Engineer: The target is an Immunity protein 35 domain-containing protein from Bacillales, possibly a single domain of it: MKLSRERAEQLALEYVNKDRNENFKLELIGVGISRIYPKYWAATFEVRTSQGDILEGPLLILVDDDLEKAMSLEEAVESHIANRDK

The starting binder is a nanobody: EVQLLESGGGEVQPGGSLRLSCAASGFTFSSYNMHWYRQAPGKQREWVSTIYASGGTYYAESVKGRFTISRDNAKNTLYLQMSSLRAEDTAVYYCARFTRGRHLKLVWGQGTLVTVKP

Co-folded model of the target and the binder:
Amino acid sequence: MKLSRERAEQLALEYVNKDRNENFKLELIGVGISRIYPKYWAATFEVRTSQGDILEGPLLILVDDDLEKAMSLEEAVESHIANRDK
Amino acid sequence: EVQLLESGGGEVQPGGSLRLSCAASGFTFSSYNMHWYRQAPGKQREWVSTIYASGGTYYAESVKGRFTISRDNAKNTLYLQMSSLRAEDTAVYYCARFTRGRHLKLVWGQGTLVTVKP
């Protein structure tokens, strides 16, 4: 991996903060290398109420180490499919 | 198109009860967690209650024991049974779900007004 864990974390945080609002909170709980896509970092966020209760299932943000770009799981799947066809 | 339409609001005395409904369309209702929020005049929207697709329920401390969230997947309808209503429960109530895809956002209904008269 050419990105540090800290840099991957920063990219994931920047990604989720683009559409920040006050109706829920995102708490980063882990950053590591994806077990499924070893060229991706995986940042896991809990989605919580203002009271700290879990509001939604965890949000996974992937960071492509080669592109140095954070994306949603859906975006990563789309990107992976497009690269296969090439 | 995702649509959420709340109903059942009205005026009620303290200690009274109301049942709110939210008619959902344009998505597979049974696969989504659903939420109630409320907004009192001049305040930010605040979370009230959540029901998971799997059936788990959660409540804000201020409504715990007085409000019951439920769903009817066959009717694509979310409910909020409100009991022991207080003046502080006066608000516009919104049902909501999260988007799927690129960004995590809440999709809102139009709201239904609940007024608890002193």

Where does it sit?

Analyst: It covers a hydrophobic patch formed by target F24, V47 and L55, and reaches the target's acidic D19, D53, E56, E75 and E78. Numbering is sequential along each chain, not by an antibody scheme. Every structure and binding outcome here is computed, and none is measured.

Engineer: Is H103R, in the binder's CDR3, an upgrade?

Analyst: No, more of a predicted sidegrade. Histidine hydrogen-bonds to target D19 and rests against it, while arginine forms a salt bridge there, apparently an even trade. The starting design remains the baseline.

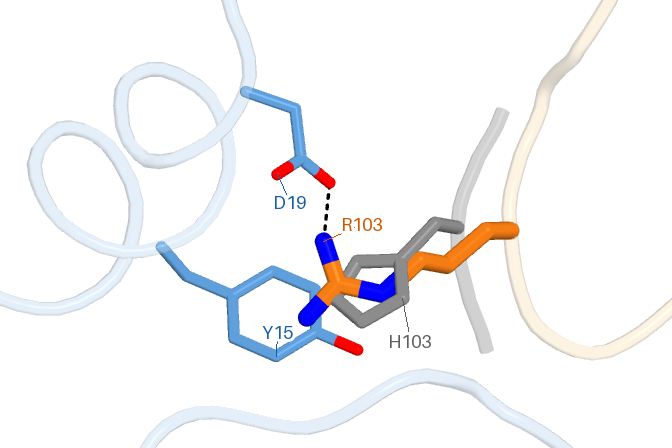
H103R beside target Y15 and D19, with the old side chain gray, the new one orange and target residues blue. These views use one predicted model apiece and draw its polar contacts as dashes; the text goes by what most predictions agree on, which may be fewer bonds.

Engineer: Would one expect Y58K, in CDR2, to bind less well than the baseline?

Analyst: No, better binding is expected. Tyrosine has no stable contact, whereas lysine lies against target D53, where its positive charge plausibly helps. Binder N33 also gains a hydrogen bond to the backbone of target L55. Y58K joins the baseline.

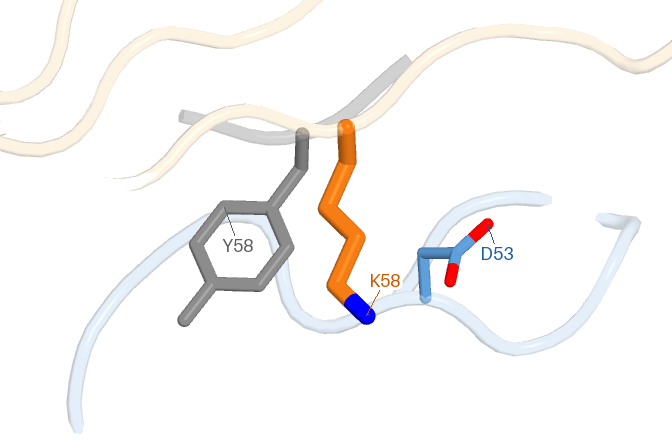
Y58K beside target D53.

Engineer: Is N33T+L104G, in CDR1 and CDR3, worth pursuing?

Analyst: No, it is predicted to bind far worse, and cannot be placed reliably on the target. Binder N33 had hydrogen bonds to target E56 and the L55 backbone, while binder L104 nestled against target F24, V47 and L59. Glycine would remove that hydrophobic packing, but this round cannot separate the substitutions.

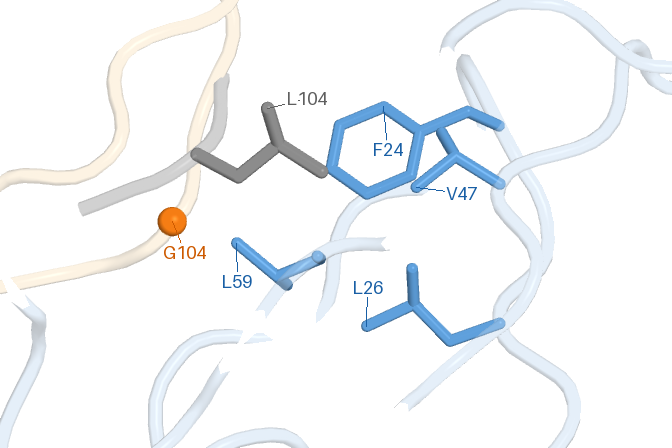
L104G with target F24, L26, V47 and L59.

Engineer: Is N33Y+H103R an upgrade?

Analyst: Yes, a predicted upgrade, and both enter the baseline. Tyrosine trades asparagine's hydrogen bonds for packing against target L55 and E56, and arginine forms a salt bridge with target D19. Binder H35 gains a hydrogen bond to the target's L55 backbone, and binder R100 engages target E56 and the G57 backbone. H103R alone was neutral earlier, which points toward N33Y or the combination.

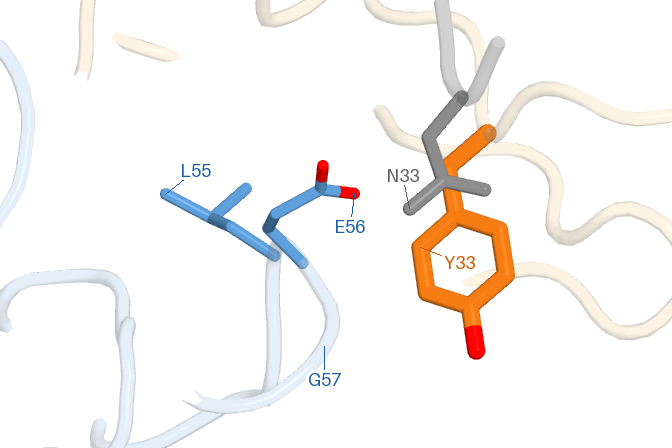
N33Y with target L55, E56 and G57.

Engineer: Would one expect K105H, in CDR3, to bind less well than the baseline?

Analyst: Yes, weaker binding is expected. Lysine has no lasting contact, and histidine only grazes target F24. Binder Y52 and R103 lose their packing against target I54 and D19, respectively. Removing a positive charge near an acidic surface may also matter.

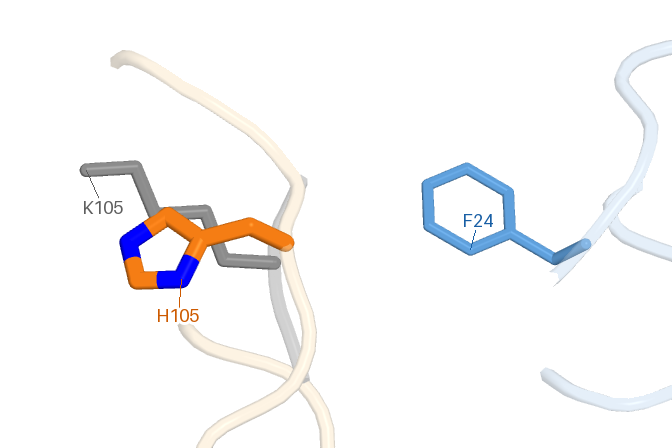
K105H beside target F24.

Engineer: Is T50M+F98H, in CDR2 and CDR3, worth pursuing?

Analyst: No, modelled binding is far worse, with no trustworthy arrangement of the complex. Binder T50 only brushed target L55, but binder F98 sat against target F24, V47, L55 and E56. A polar histidine probably suits that largely greasy patch poorly, although methionine could share the blame.

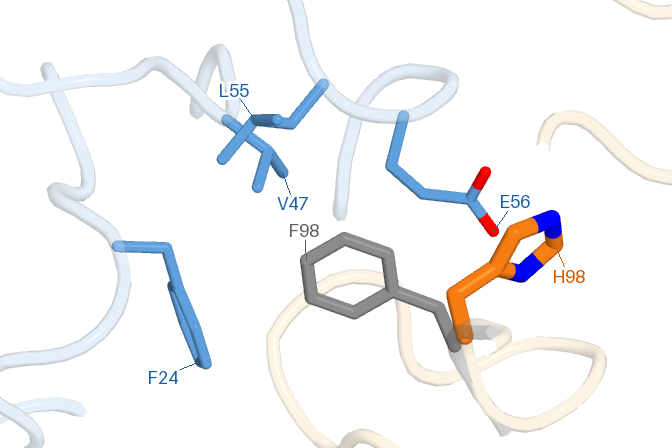
F98H laid onto the earlier design's pose, with target F24, V47, L55 and E56.

Engineer: Is T99N, in CDR3, an upgrade?

Analyst: Yes, a computed upgrade, and it becomes the baseline. Neither side chain holds a target contact, so the effect is presumably indirect. Binder H35 moves its hydrogen bond from the target's L55 backbone to E56, and binder R100 settles against target L59. However, binder W47 loses target L55 and binder Y52 loses its bond to target I54, so contacts do not fully explain the gain.

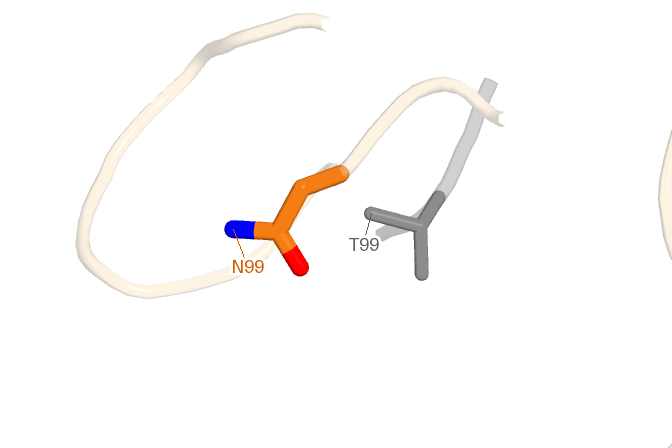
T99N, with no target residue near enough to draw.

Engineer: Would one expect L106V, in CDR3, to bind less well?

Analyst: Yes, weaker binding is predicted. Leucine touches target N23 and F24, while the shorter valine reaches only F24. Other contacts shift both ways, with binder F98 losing target V47. Leucine's reach seems useful.

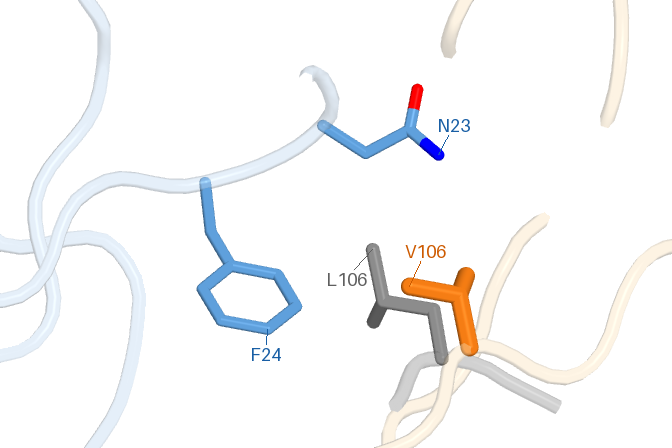
L106V beside target N23 and F24.

Engineer: Is R100L, also in CDR3, worth pursuing?

Analyst: No, predicted binding is far worse. Arginine forms a salt bridge with target E56, hydrogen-bonds to the target backbone at G57 and P58, and leans on L59. Leucine's side chain cannot make those polar interactions and merely skims target E56, L59 and S72.

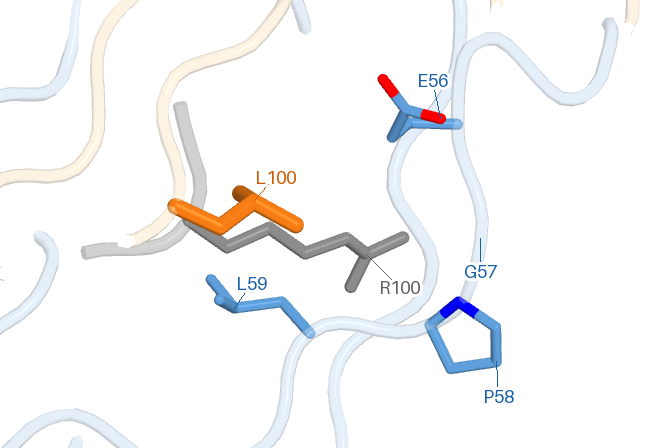
R100L with target E56, G57, P58 and L59.

Engineer: Is Y33P, in CDR1, an upgrade?

Analyst: No, a modelled sidegrade, so tyrosine stays. Proline also rests against target E56, and binder Y52 gains hydrogen bonds to the target backbone at I54 and L55. The aromatic ring appears dispensable in this baseline.

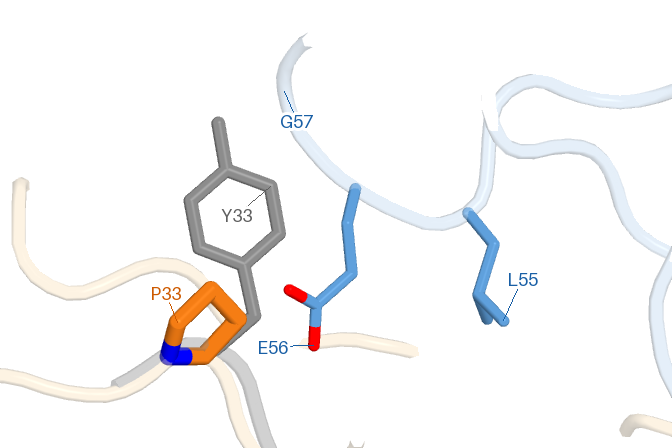
Y33P with target L55, E56 and G57.

Engineer: Would one expect G101R, in CDR3, to bind less well?

Analyst: Yes, much weaker binding is expected. Glycine lightly touches target Y15, S72 and E74. Arginine packs against target E74 and pairs with E78, but binder R100 and R102 lose hydrogen bonds to target G57 and K18, and binder H35 loses packing against target E56. The added bulk may displace the loop, costing more than the salt bridge returns.

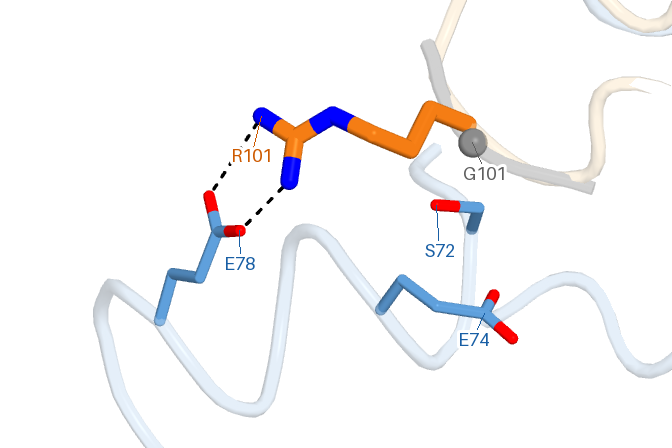
G101R with target S72, E74 and E78.

Engineer: Is T50H, in CDR2, worth pursuing?

Analyst: No, it is predicted to bind worse. Where threonine hardly meets target L55, histidine presses against it and hydrogen-bonds to its backbone. Binder R100 does lose target L59, but the contacts offer no clear explanation.

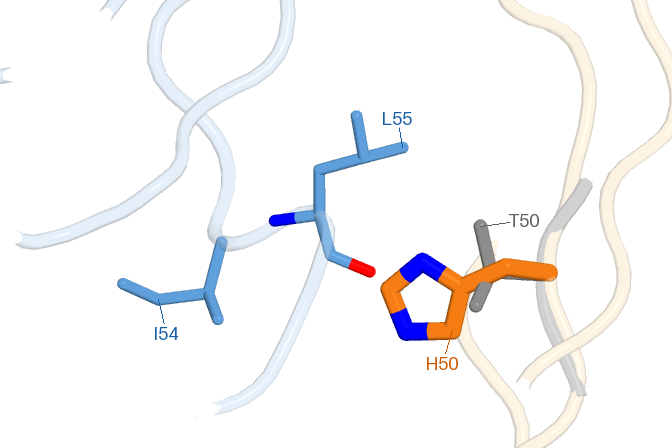
T50H beside target I54 and L55.

Engineer: Is Y33S an upgrade?

Analyst: No, it is a sidegrade in the predictions, and the baseline stands. Serine gives up tyrosine's packing against target E56 for a glancing touch there and at L55, while binder Y52 regains its hydrogen bond to the target's I54 backbone. That may compensate, as it may with proline.

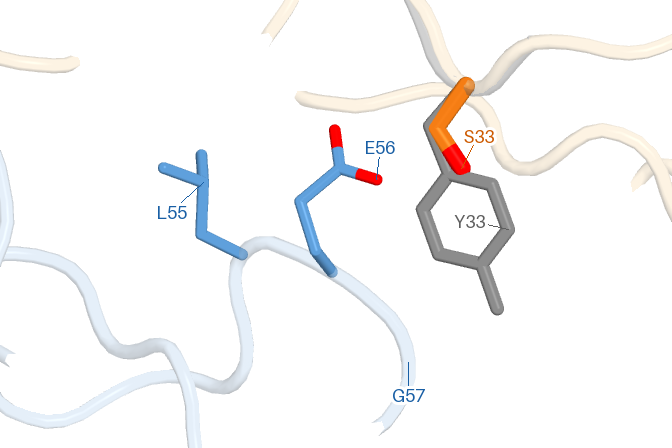
Y33S with target L55, E56 and G57.

Engineer: Would one expect H35K, in CDR1, to bind less well than the baseline?

Analyst: Yes, far weaker binding is predicted, and no dependable placement emerges. Histidine fitted against target L55 and E56 and hydrogen-bonded to E56. A flexible positive side chain apparently cannot replace that fit, even beside an acid.

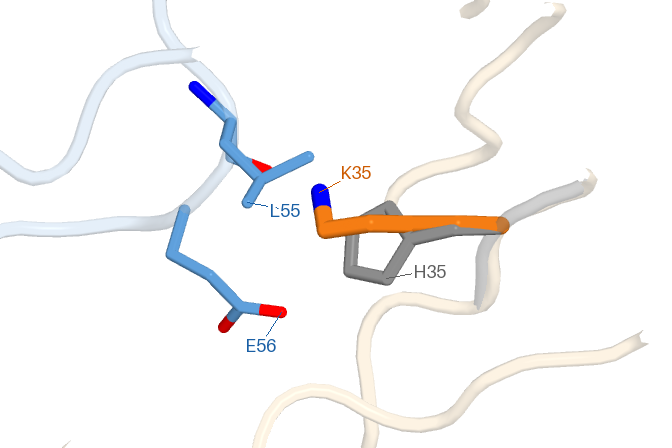
H35K laid onto the earlier design's pose, with target L55 and E56.

Engineer: Is H35L worth pursuing?

Analyst: No, computed binding is far worse. Leucine keeps the packing against target L55 but loses target E56, hydrogen bond included. Taken with lysine, this suggests that the position needs both histidine's compact shape and its polarity.

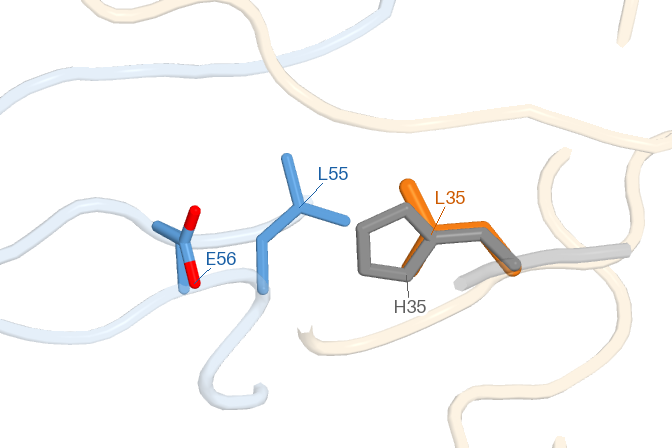
H35L beside target L55 and E56.

Engineer: Is H35W+R100D an upgrade?

Analyst: No, a large predicted downgrade, without a credible bound structure. Both original residues engaged target E56. Tryptophan may crowd it and aspartate may repel it, but their separate effects are unknown.

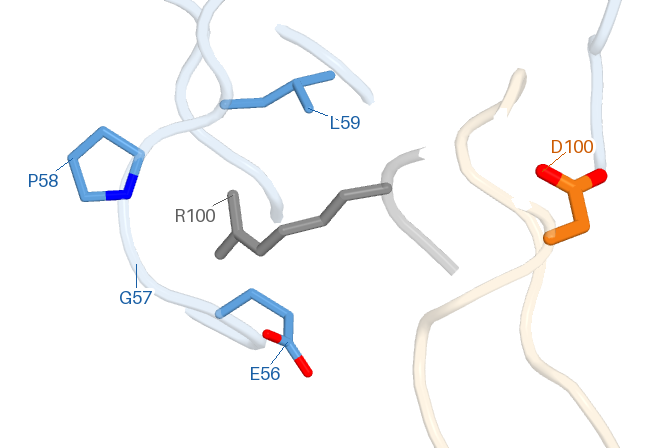
R100D laid onto the earlier design's pose, with target E56, G57, P58 and L59.

Engineer: Would one expect R100N to bind less well than the baseline?

Analyst: Yes, weaker binding is expected. Asparagine loses the salt bridge to target E56 and the bonds to the G57 and P58 backbone. It still lies against target L59, and binder G101 gains a backbone hydrogen bond to target S72, which may explain why it costs less than leucine.

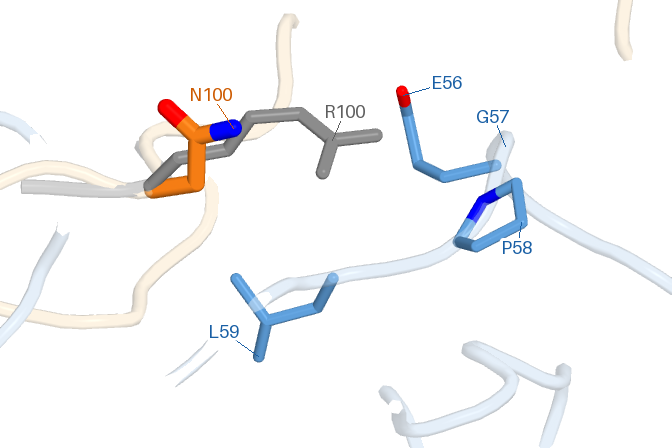
R100N with target E56, G57, P58 and L59.

Engineer: Is L106N, in CDR3, worth pursuing?

Analyst: No, it is modelled to bind far worse, and its position on the target is uncertain. Leucine covered target N23 and F24. Since valine costs less than polar asparagine, hydrophobic contact with F24 probably matters.

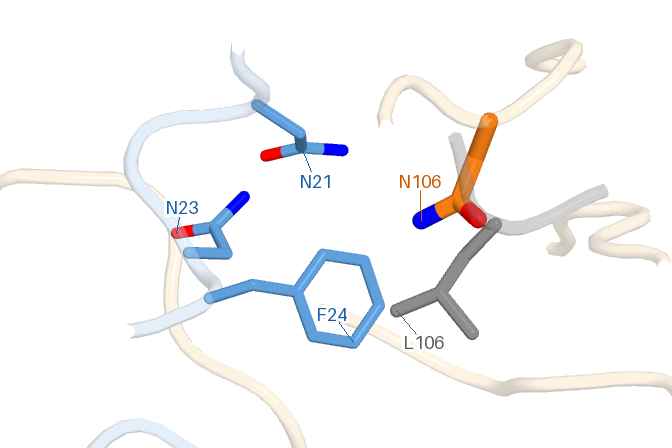
L106N with target N21, N23 and F24.

Engineer: Is G101N+L106N an upgrade?

Analyst: No, a large computed downgrade, with no reliable complex to inspect. It replaces both the glycine near target Y15, S72 and E74 and the leucine on target N23 and F24. L106N alone is already very damaging, so this round shows only that G101N does not rescue it.

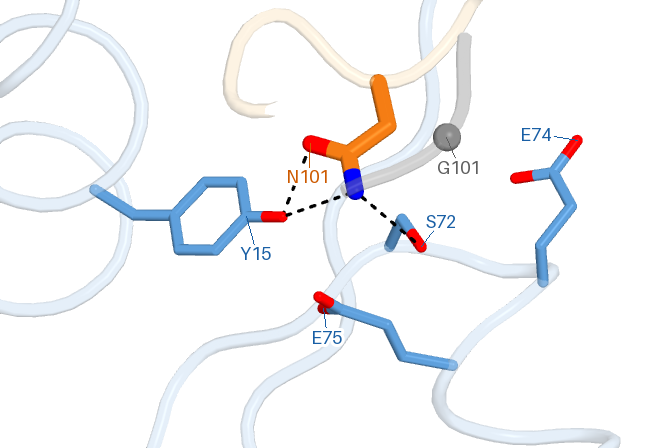
G101N with target Y15, S72, E74 and E75.

Engineer: Which design comes out best?

Analyst: The one carrying N33Y+Y58K+T99N+H103R, which has a confidently modelled interface and is predicted to bind far better than the start: EVQLLESGGGEVQPGGSLRLSCAASGFTFSSYYMHWYRQAPGKQREWVSTIYASGGTKYAESVKGRFTISRDNAKNTLYLQMSSLRAEDTAVYYCARFNRGRRLKLVWGQGTLVTVKP

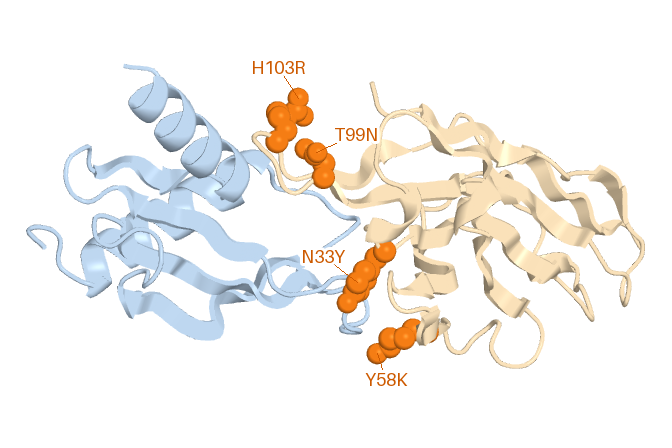
The whole final complex, with the target pale blue, the binder pale orange and side chains that differ from the start as orange spheres.

Engineer: What does this target want from a binder?

Analyst: The predictions favor hydrophobic cover for its nonpolar patch and precisely placed partners for its acids. Binder F98, L104 and L106 supply the cover over target F24, V47 and L59, though only L106 is varied alone. Binder H35 and R100 hold target E56, and every replacement tried there fares worse. Binder R102 pairs with target E75 and E78, and binder R103 with target D19. Framework Y37 and W108 meet target N23, and framework W47 meets target T49 and D53, but they are untested, as is R102.

On the binder, the predictions also favor lysine at 58 and asparagine at 99, although neither keeps a steady contact in the final complex, while position 33 accepts tyrosine, proline or serine. They disfavor a shorter or polar residue at 106, histidine at 50 or 105, and arginine in place of glycine at 101. Extra positive charge is not enough against this acidic site, and a new contact seems a poor bargain if it disturbs the hold of binder H35 and R100 around target E56.